# Mutations in a minibinder against a GNAT family acetyltransferase

The target is an acetyltransferase (GNAT) family protein from Pseudomonadota.

Target sequence: MVQSAVMVENSQILYASEPELDVAEFRRVLVESGLGETRPVDDEARLRAMLSGANLVLTARLDVEGRPLIGVVRAVTDFSWVCYISELAVSQSAQGLGIGKGLMDEARRQLGPSVAISLISMPDAVGFYERIGMKRMAEAFWFSRKR

Starting binder sequence: SEEEEAARIVAAFREQVAAIADIVDASTDAGEPLPEAEKAAQLSKLAELATQVKQTQAETKAKGDKSPATRRYLDKLSEIFIAIVVLQIRLKNQ

A model of the two together, with the target as the first chain:
């Protein structure tokens, strides 16, 4: 085997829409990001339903052989007025590259200025959302999942 | 057992990557890029580790075992590979 060191030459983060995102890759990033603690990562049928029920699925991939998935946004939107982001997940191994902001920037670019974006933050991520300019909204209401 | 061997391999890769991550994190926290010679040394270590991880993945895939345990093992190797590439990017961007 040629000892071609796996070096990041002109590597960058590739952001794209992937409506056909593989469920195994999605599960892995949920687990690796820590978000899997609150998602049904052991229920493949449910994960498939979540992916098929979303109409905005954005990915961040390393531009190296295999183009491994390192981040994902999964959202539901009408592309006209509102977008709800259910997951913004970035693998812990990919920290330090601004991927969370990159995914949010790509979502904003694809949605355009007429679409409002909303989400429910994990407690430890509130600072991130405020830092990128999102406003807390006191009038949010939620019915919890029963299971 | 095969599972104990896989766990030892993952732990060894993680330990070596973590040692380099600690160096890069300390440099970032101090706001002081590594000297060029040390940066080159760490990049060389990362390249060697990446090659070893890819080789381990290839050997595991060649067995054709599609069990959940093998899938989990390959996922851990992928996570380690991603961490290595991210460290290479961080060092190159210093």
């Amino acid at each position: 085997m040629v000892q071609s060191a796996v070096m990041v030459e002109n590597s960058q983060i590739l952001y794209a829409s992937e409506p056909e995102l593989d469920v195994a890759e999605f599960r892995r990033v949920l687990v690796e990001s820590g978000l899997g603690e609150t998602r049904p990562v052991d229920d493949e049928a449910r994960l498939r339903a979540m992916l098929s029920g979303a109409n905005l699925v954005l990915t961040a991939r390393l531009d190296v052989e295999g183009r491994p998935l390192i981040g994902v946004v999964r959202a539901v939107t009408d592309f006209s007025w509102v977008c709800y982001i259910s997951e913004l997940a970035v693998s812990q191994s990919a920290q330090g590259l601004g991927i969370g902001k990159g995914l949010m920037d790509e979502a904003r670019r694809q949605l355009g200025p007429s679409v409002a974006i909303s989400l429910i933050s994990m407690p430890d991520a509130v600072g991130f959302y405020e830092r990128i300019g999102m406003k807390r909204m006191a009038e949010a209401f939620w019915f919890s999942r029963k299971r | 057992s095969e599972e104990e061997e896989a766990a030892r391999i993952v732990a060894a890769f993680r330990e070596q990557v973590a040692a380099i991550a600690d160096i890069v994190d300390a440099s970032t926290d101090a706001g002081e890029p590594l000297p060029e010679a040390e940066k080159a040394a760490q990049l060389s270590k990362l390249a060697e580790l990446a090659t070893q991880v890819k080789q381990t993945q290839a050997e595991t895939k060649a067995k054709g075992d599609k069990s959940p345990a093998t899938r989990r093992y390959l996922d851990k190797l992928s996570e380690i590979f991603i961490a290595i590439v991210v460290l290479q990017i961080r060092l190159k961007n210093q």

Every structure and binding outcome described here is computed, not measured.

## The helix 3 face over target L62 and I70

Trial 1 makes I82→L in the binder's helix 3, where isoleucine rests against target L62, P68, I70 and S93. The variant is predicted to bind more weakly than the start and cannot be placed reliably on the target. Leucine is similarly hydrophobic but branches farther from the backbone, so shape probably matters here.

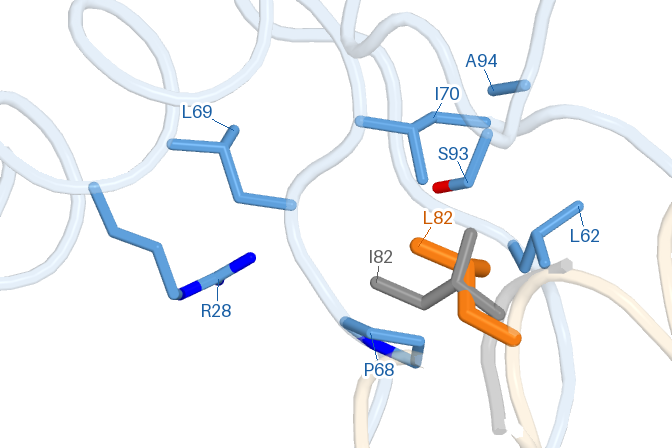
I82→L near target L62, P68, I70 and S93, with the old side chain gray, the new one orange and target residues blue. The close-ups each come from a single predicted structure, whose polar contacts are dashed; a bond that most other predictions lack is treated as absent in the text.

Trial 2, I82→M + A83→T, changes the same isoleucine and an alanine that grazes target S93. The pair is predicted to be harmful, and no dependable bound structure emerges. Flexible methionine may fit less snugly than isoleucine, although threonine could share the blame.

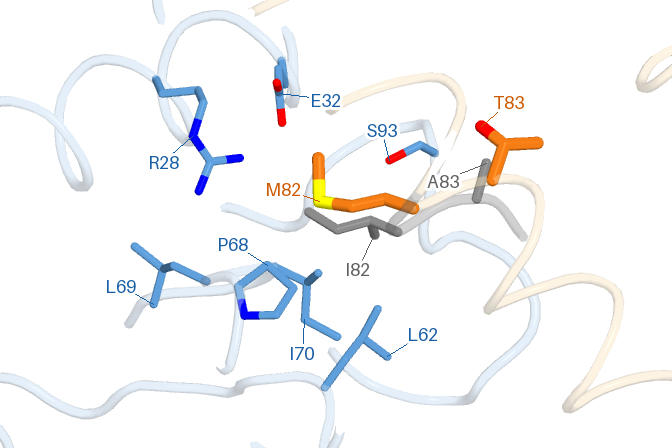
I82→M + A83→T with target L62, P68, I70 and S93.

Trial 3 tests K54→M + I82→L, where the helix 2 lysine lightly touches target V6. This is a far poorer predicted binder than the start, with an uncertain placement. The drop exceeds that for I82→L alone, suggesting that M54 adds a cost, which the contacts do not explain.

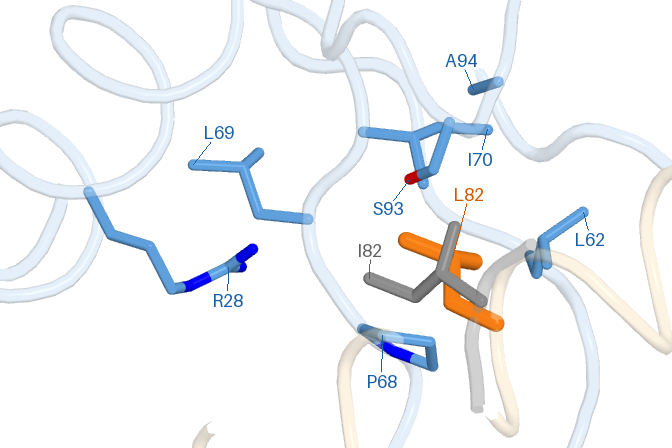
I82→L among target L62, P68, I70 and A94.

In trial 4, I82→Q + Q88→I replaces the isoleucine and a glutamine lying against target V8. Predicted binding is weaker, and the new contacts cannot be assigned. A polar amide at position 82 plausibly suits its largely hydrophobic surroundings poorly, but neither mutation is tested alone.

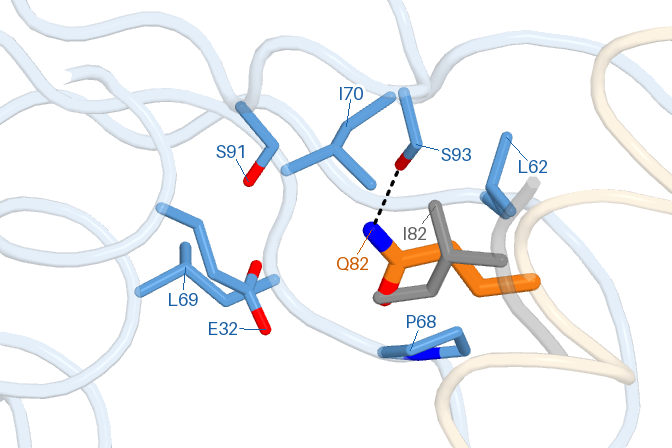
I82→Q beside target L62, P68, I70 and S93.

## The flanks at target V6 and S93–L97

Trial 5 applies E79→D + F81→L + I89→W to helix 3 residues that contact target E32, V6 and L97, respectively. The combination is predicted to be harmful, so the start remains the best design so far. Without a reliable structure, reasons are tentative: aspartate keeps a negative charge near target E32, leucine removes an aromatic ring, and tryptophan may be too bulky.

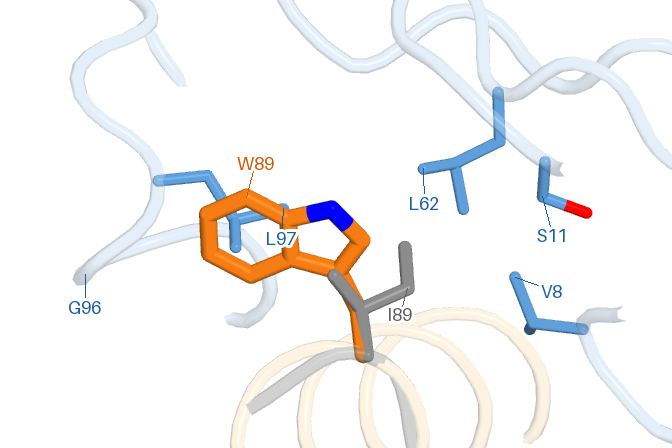
I89→W laid onto the earlier design's pose, near target V8, S11 and L97.

Trial 6, F81→Y + V86→T, alters the ring on target V6 and a valine against target A94 and L97. The variant is predicted to bind more tightly and becomes the best design so far. Binder Y81 lies on target V64, while T86 keeps valine's contacts and hydrogen-bonds to the backbone of target S93. The backbone of binder E79 also bonds to that serine, and I82 reaches target A94. Threonine may help by adding a hydroxyl to a valine-like shape.

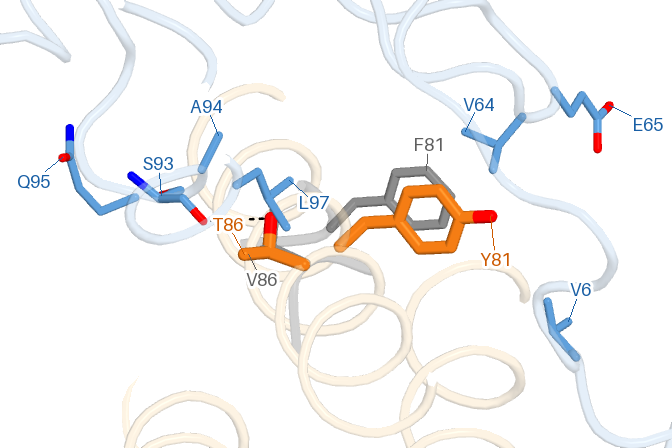
F81→Y + V86→T with target V6, V64, S93, A94 and L97.

Trial 7 makes Y81→F + A83→K, at the tyrosine on target V64 and the alanine skimming target S93. The result is a better predicted binder, and both mutations are carried forward. Binder F81 touches target V6 and V64, K83 leans on target S93, and K92 regains packing with target V8. This added packing may outweigh a lost backbone hydrogen bond between binder A47 and target V6.

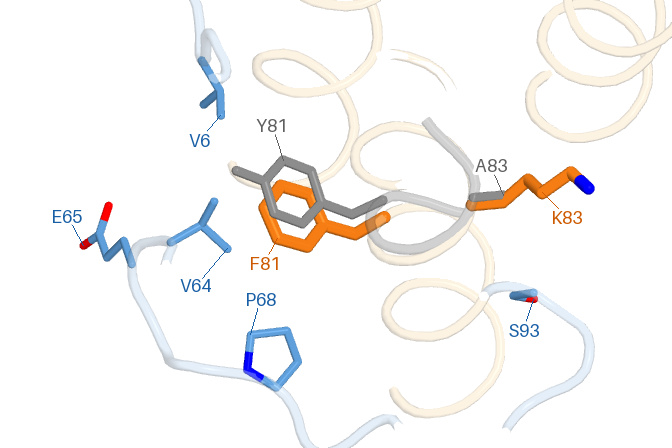
Y81→F + A83→K with target V6, V64 and S93.

In trial 8, F81→L + K92→M replaces that phenylalanine and a lysine hydrogen-bonded to the backbone of target V8. The variant is predicted to bind more weakly than the best design so far. The binder shifts: L81 has no lasting contact, M92 only brushes target E9, and A50 and Q88 lose interactions with target V6. Losing the ring, the lysine's bond or both probably loosens this flank.

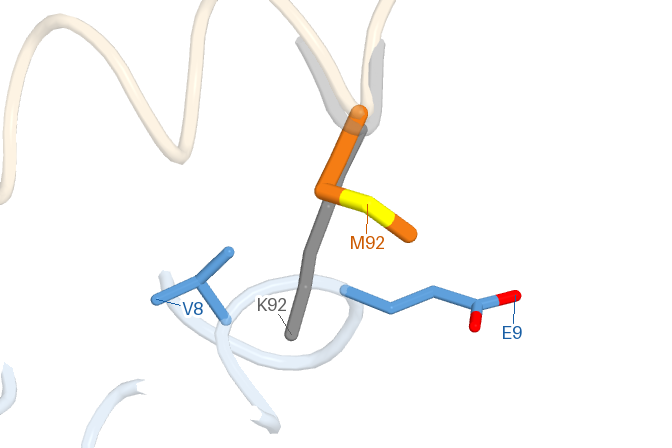
K92→M beside target V8 and E9.

Trial 9 is T51→K + K83→A + T86→V. Binder T51, in helix 2, hydrogen-bonds to the target backbone at S4 and V6, while K83 and T86 engage target S93. The set is predicted to be very harmful. Binder K51 finds no stable partner, A83 scarcely reaches the serine, and V86 packs without a hydrogen bond. Removing backbone anchors on both flanks likely explains the large loss.

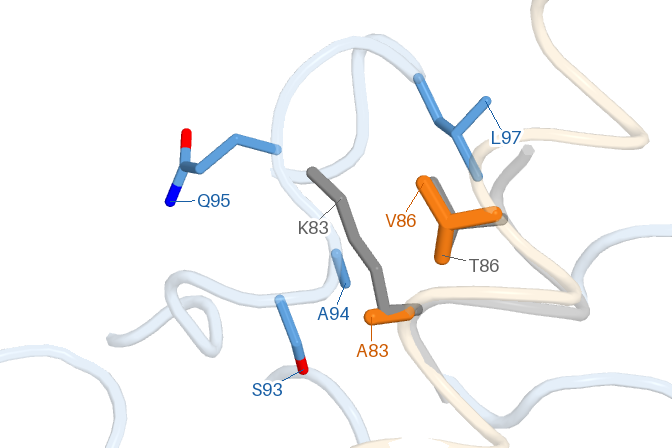
K83→A + T86→V with target S93, A94 and L97.

## The target helix at R27–E32 and the adjoining surface

Trial 10 makes E79→N, at a binder glutamate close to the like-charged target E32. The mutation is predicted to be helpful and is kept. Asparagine hydrogen-bonds to target R28 and E32, and its backbone still bonds to target S93. The binder repositions, bringing S78 onto target R28 and giving up several contacts with target V6. Exchanging charge repulsion for hydrogen bonds is the likely benefit.

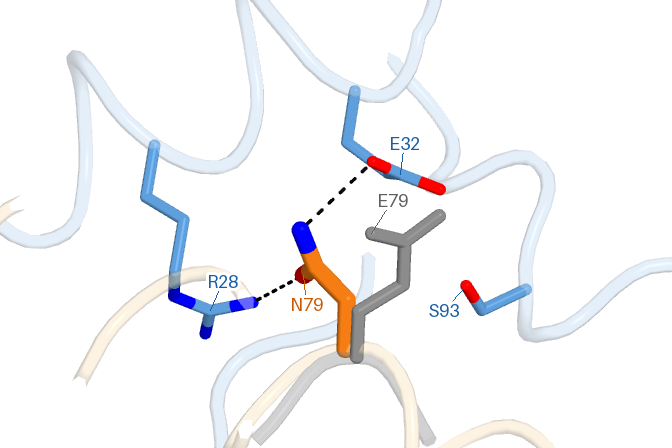
E79→N with target R28, E32 and S93.

Trial 11, Q57→I + T86→V, changes a helix 2 glutamine with no persistent target contact and the threonine bonded to target S93. This gives a poorer predicted binder. Binder I57 stays unengaged, V86 cannot form the hydrogen bond, and I82 loses target A94. The missing hydroxyl is the likelier cause, and a new salt bridge from binder K54 to target E65 apparently does not compensate.

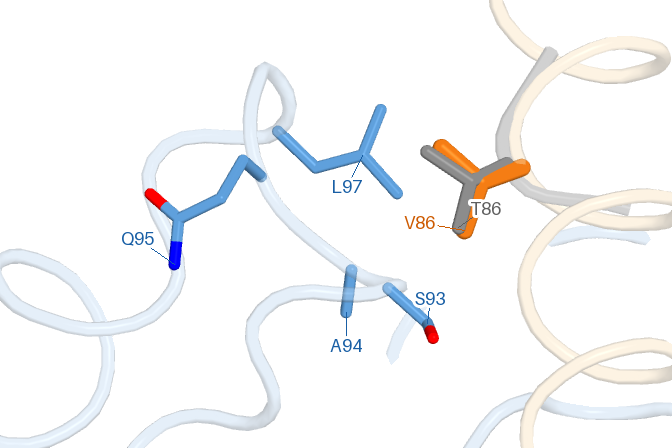
T86→V next to target S93, A94 and L97.

Trial 12 introduces I82→Y + I89→F, where the first isoleucine occupies the patch around target L62 and the second meets target Q12 and L97. The variant is predicted to bind far more weakly, and its position on the target is unresolved. The aromatic rings may overcrowd sites that accommodate isoleucine.

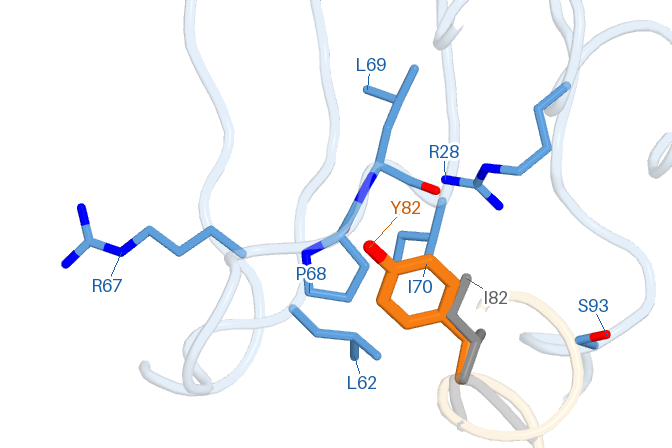
I82→Y laid onto the earlier design's pose, among target L62, P68, I70 and S93.

Trial 13 combines N79→E + F81→Y + T86→S. The outgoing asparagine bonds to target R28 and E32, the phenylalanine covers target V64 and P68, and the threonine engages target S93, A94 and L97. A far poorer predicted binder results. In a shifted pose, E79 lacks asparagine's side-chain bonds, Y81 hardly meets target V64, and binder D75 and S78 leave target R28. Binder S86 keeps its hydrogen bond but loses target A94, hinting that threonine's methyl group also matters.

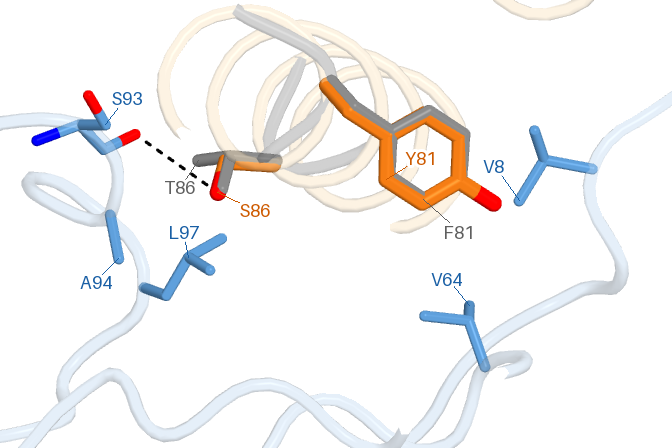
F81→Y + T86→S near target V64, S93, A94 and L97, with the old binder laid onto the new pose.

Trial 14 makes A19→P + R72→E + S78→T. Binder A19 in helix 1 and R72 in helix 3 have no consistent target partner, while S78 touches target R28. The variant is predicted to bind more tightly and becomes the best design so far. The pose adjusts, with E72 forming a salt bridge to target R27, T78 staying on target R28, and P19 remaining unengaged. The charge reversal is a plausible contributor, though it is not tested alone.

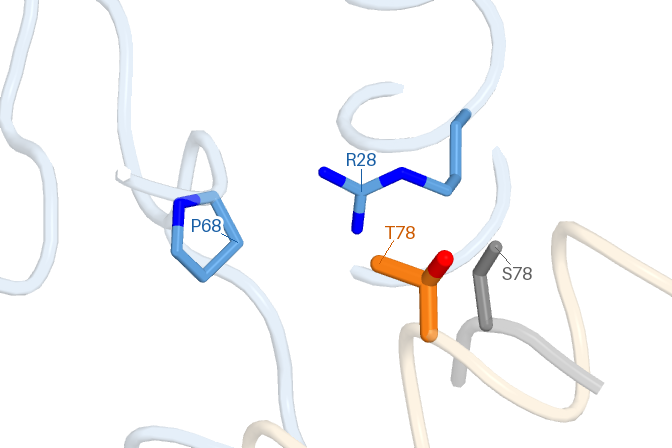
S78→T with target R28 and P68.

## The central patch and the helix 2 rim

Trial 15, I82→V, shortens the side chain lying against target L62, P68, I70, S93 and A94. It is predicted to be harmless, with about the same binding, and is not adopted. Valine keeps the same partners. Like isoleucine, it branches at the β-carbon, which may explain why it is tolerated where leucine is not.

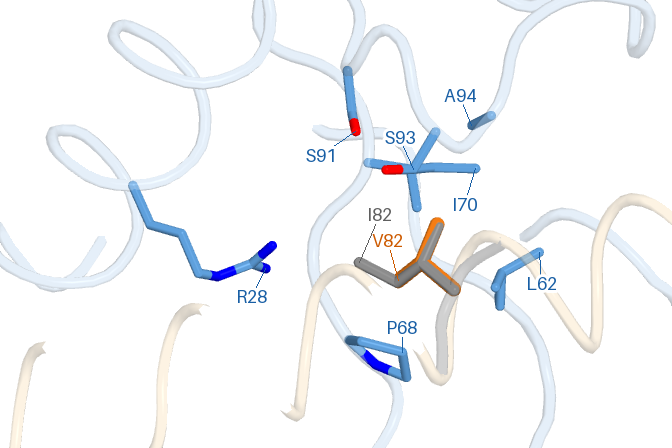
I82→V among target L62, P68, I70, S93 and A94.

Trial 16 places Q55→H at a helix 2 position without a regular target contact. Predicted binding is essentially unchanged, and glutamine stays. Histidine also fails to engage the target steadily, which probably accounts for the neutral result.

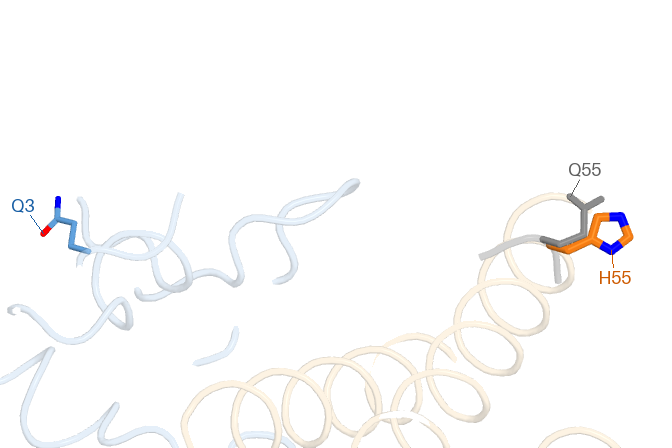
Q55→H with target Q3.

Trial 17 is E48→L + V85→T + T86→M. Binder E48 in helix 2 has no settled contact, V85 sits against target V8 and L62, and T86 bonds to target S93. Together the mutations are predicted to be very harmful. Binder L48 remains free, T85 loses target V8, and M86 packs without the hydrogen bond. The salt bridge to target R27 also disappears. Polarity is probably misplaced, added at a hydrophobic contact and removed from a hydrogen-bonding one.

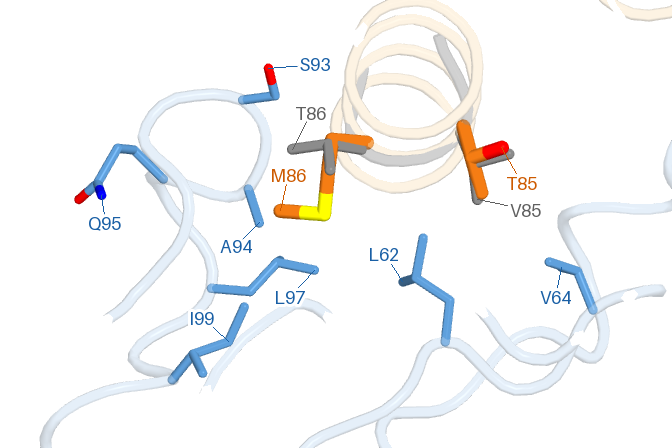
V85→T + T86→M with target L62, S93, A94 and L97.

## The interface as a whole

The best design overall comes from trial 14 and is a far better predicted binder than the start, with a confidently modelled interface. It carries A19→P + R72→E + S78→T + E79→N + A83→K + V86→T.

Final binder sequence: SEEEEAARIVAAFREQVAPIADIVDASTDAGEPLPEAEKAAQLSKLAELATQVKQTQAETKAKGDKSPATREYLDKLTNIFIKIVTLQIRLKNQ

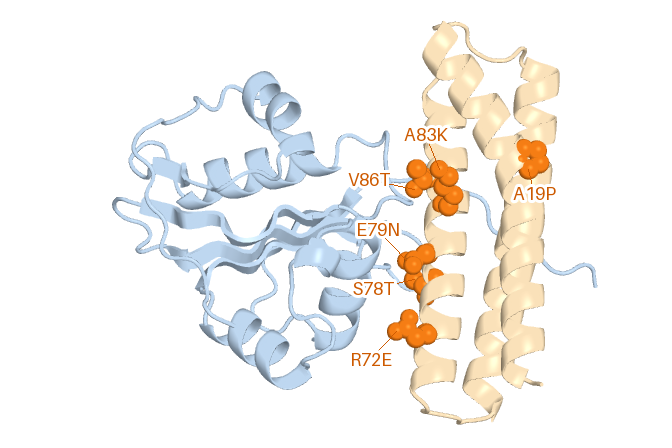
The final complex, with the target pale blue, the binder pale orange and side chains that differ from the start as orange spheres.

The predictions favor an interface carried by binder helix 3. Its center calls for a β-branched hydrophobic residue, isoleucine or valine, at position 82 against target L62, P68 and I70. Position 79 does better with neutral asparagine than with glutamate beside target R28 and E32. Single mutations support both preferences.

Combined mutations give less direct support for threonine at 86, which both bonds to the target S93 backbone and packs against target A94 and L97, and for glutamate at 72 opposite target R27. They also favor retaining hydrophobic F81, V85 and I89 on the binder, along with K83 on target S93 and K92 bonded to the target V8 backbone. The predictions argue against leucine, long, polar or aromatic side chains at binder position 82, large rings at 89, a negative charge at 79, and removing hydrogen bonds to the target's loop backbones.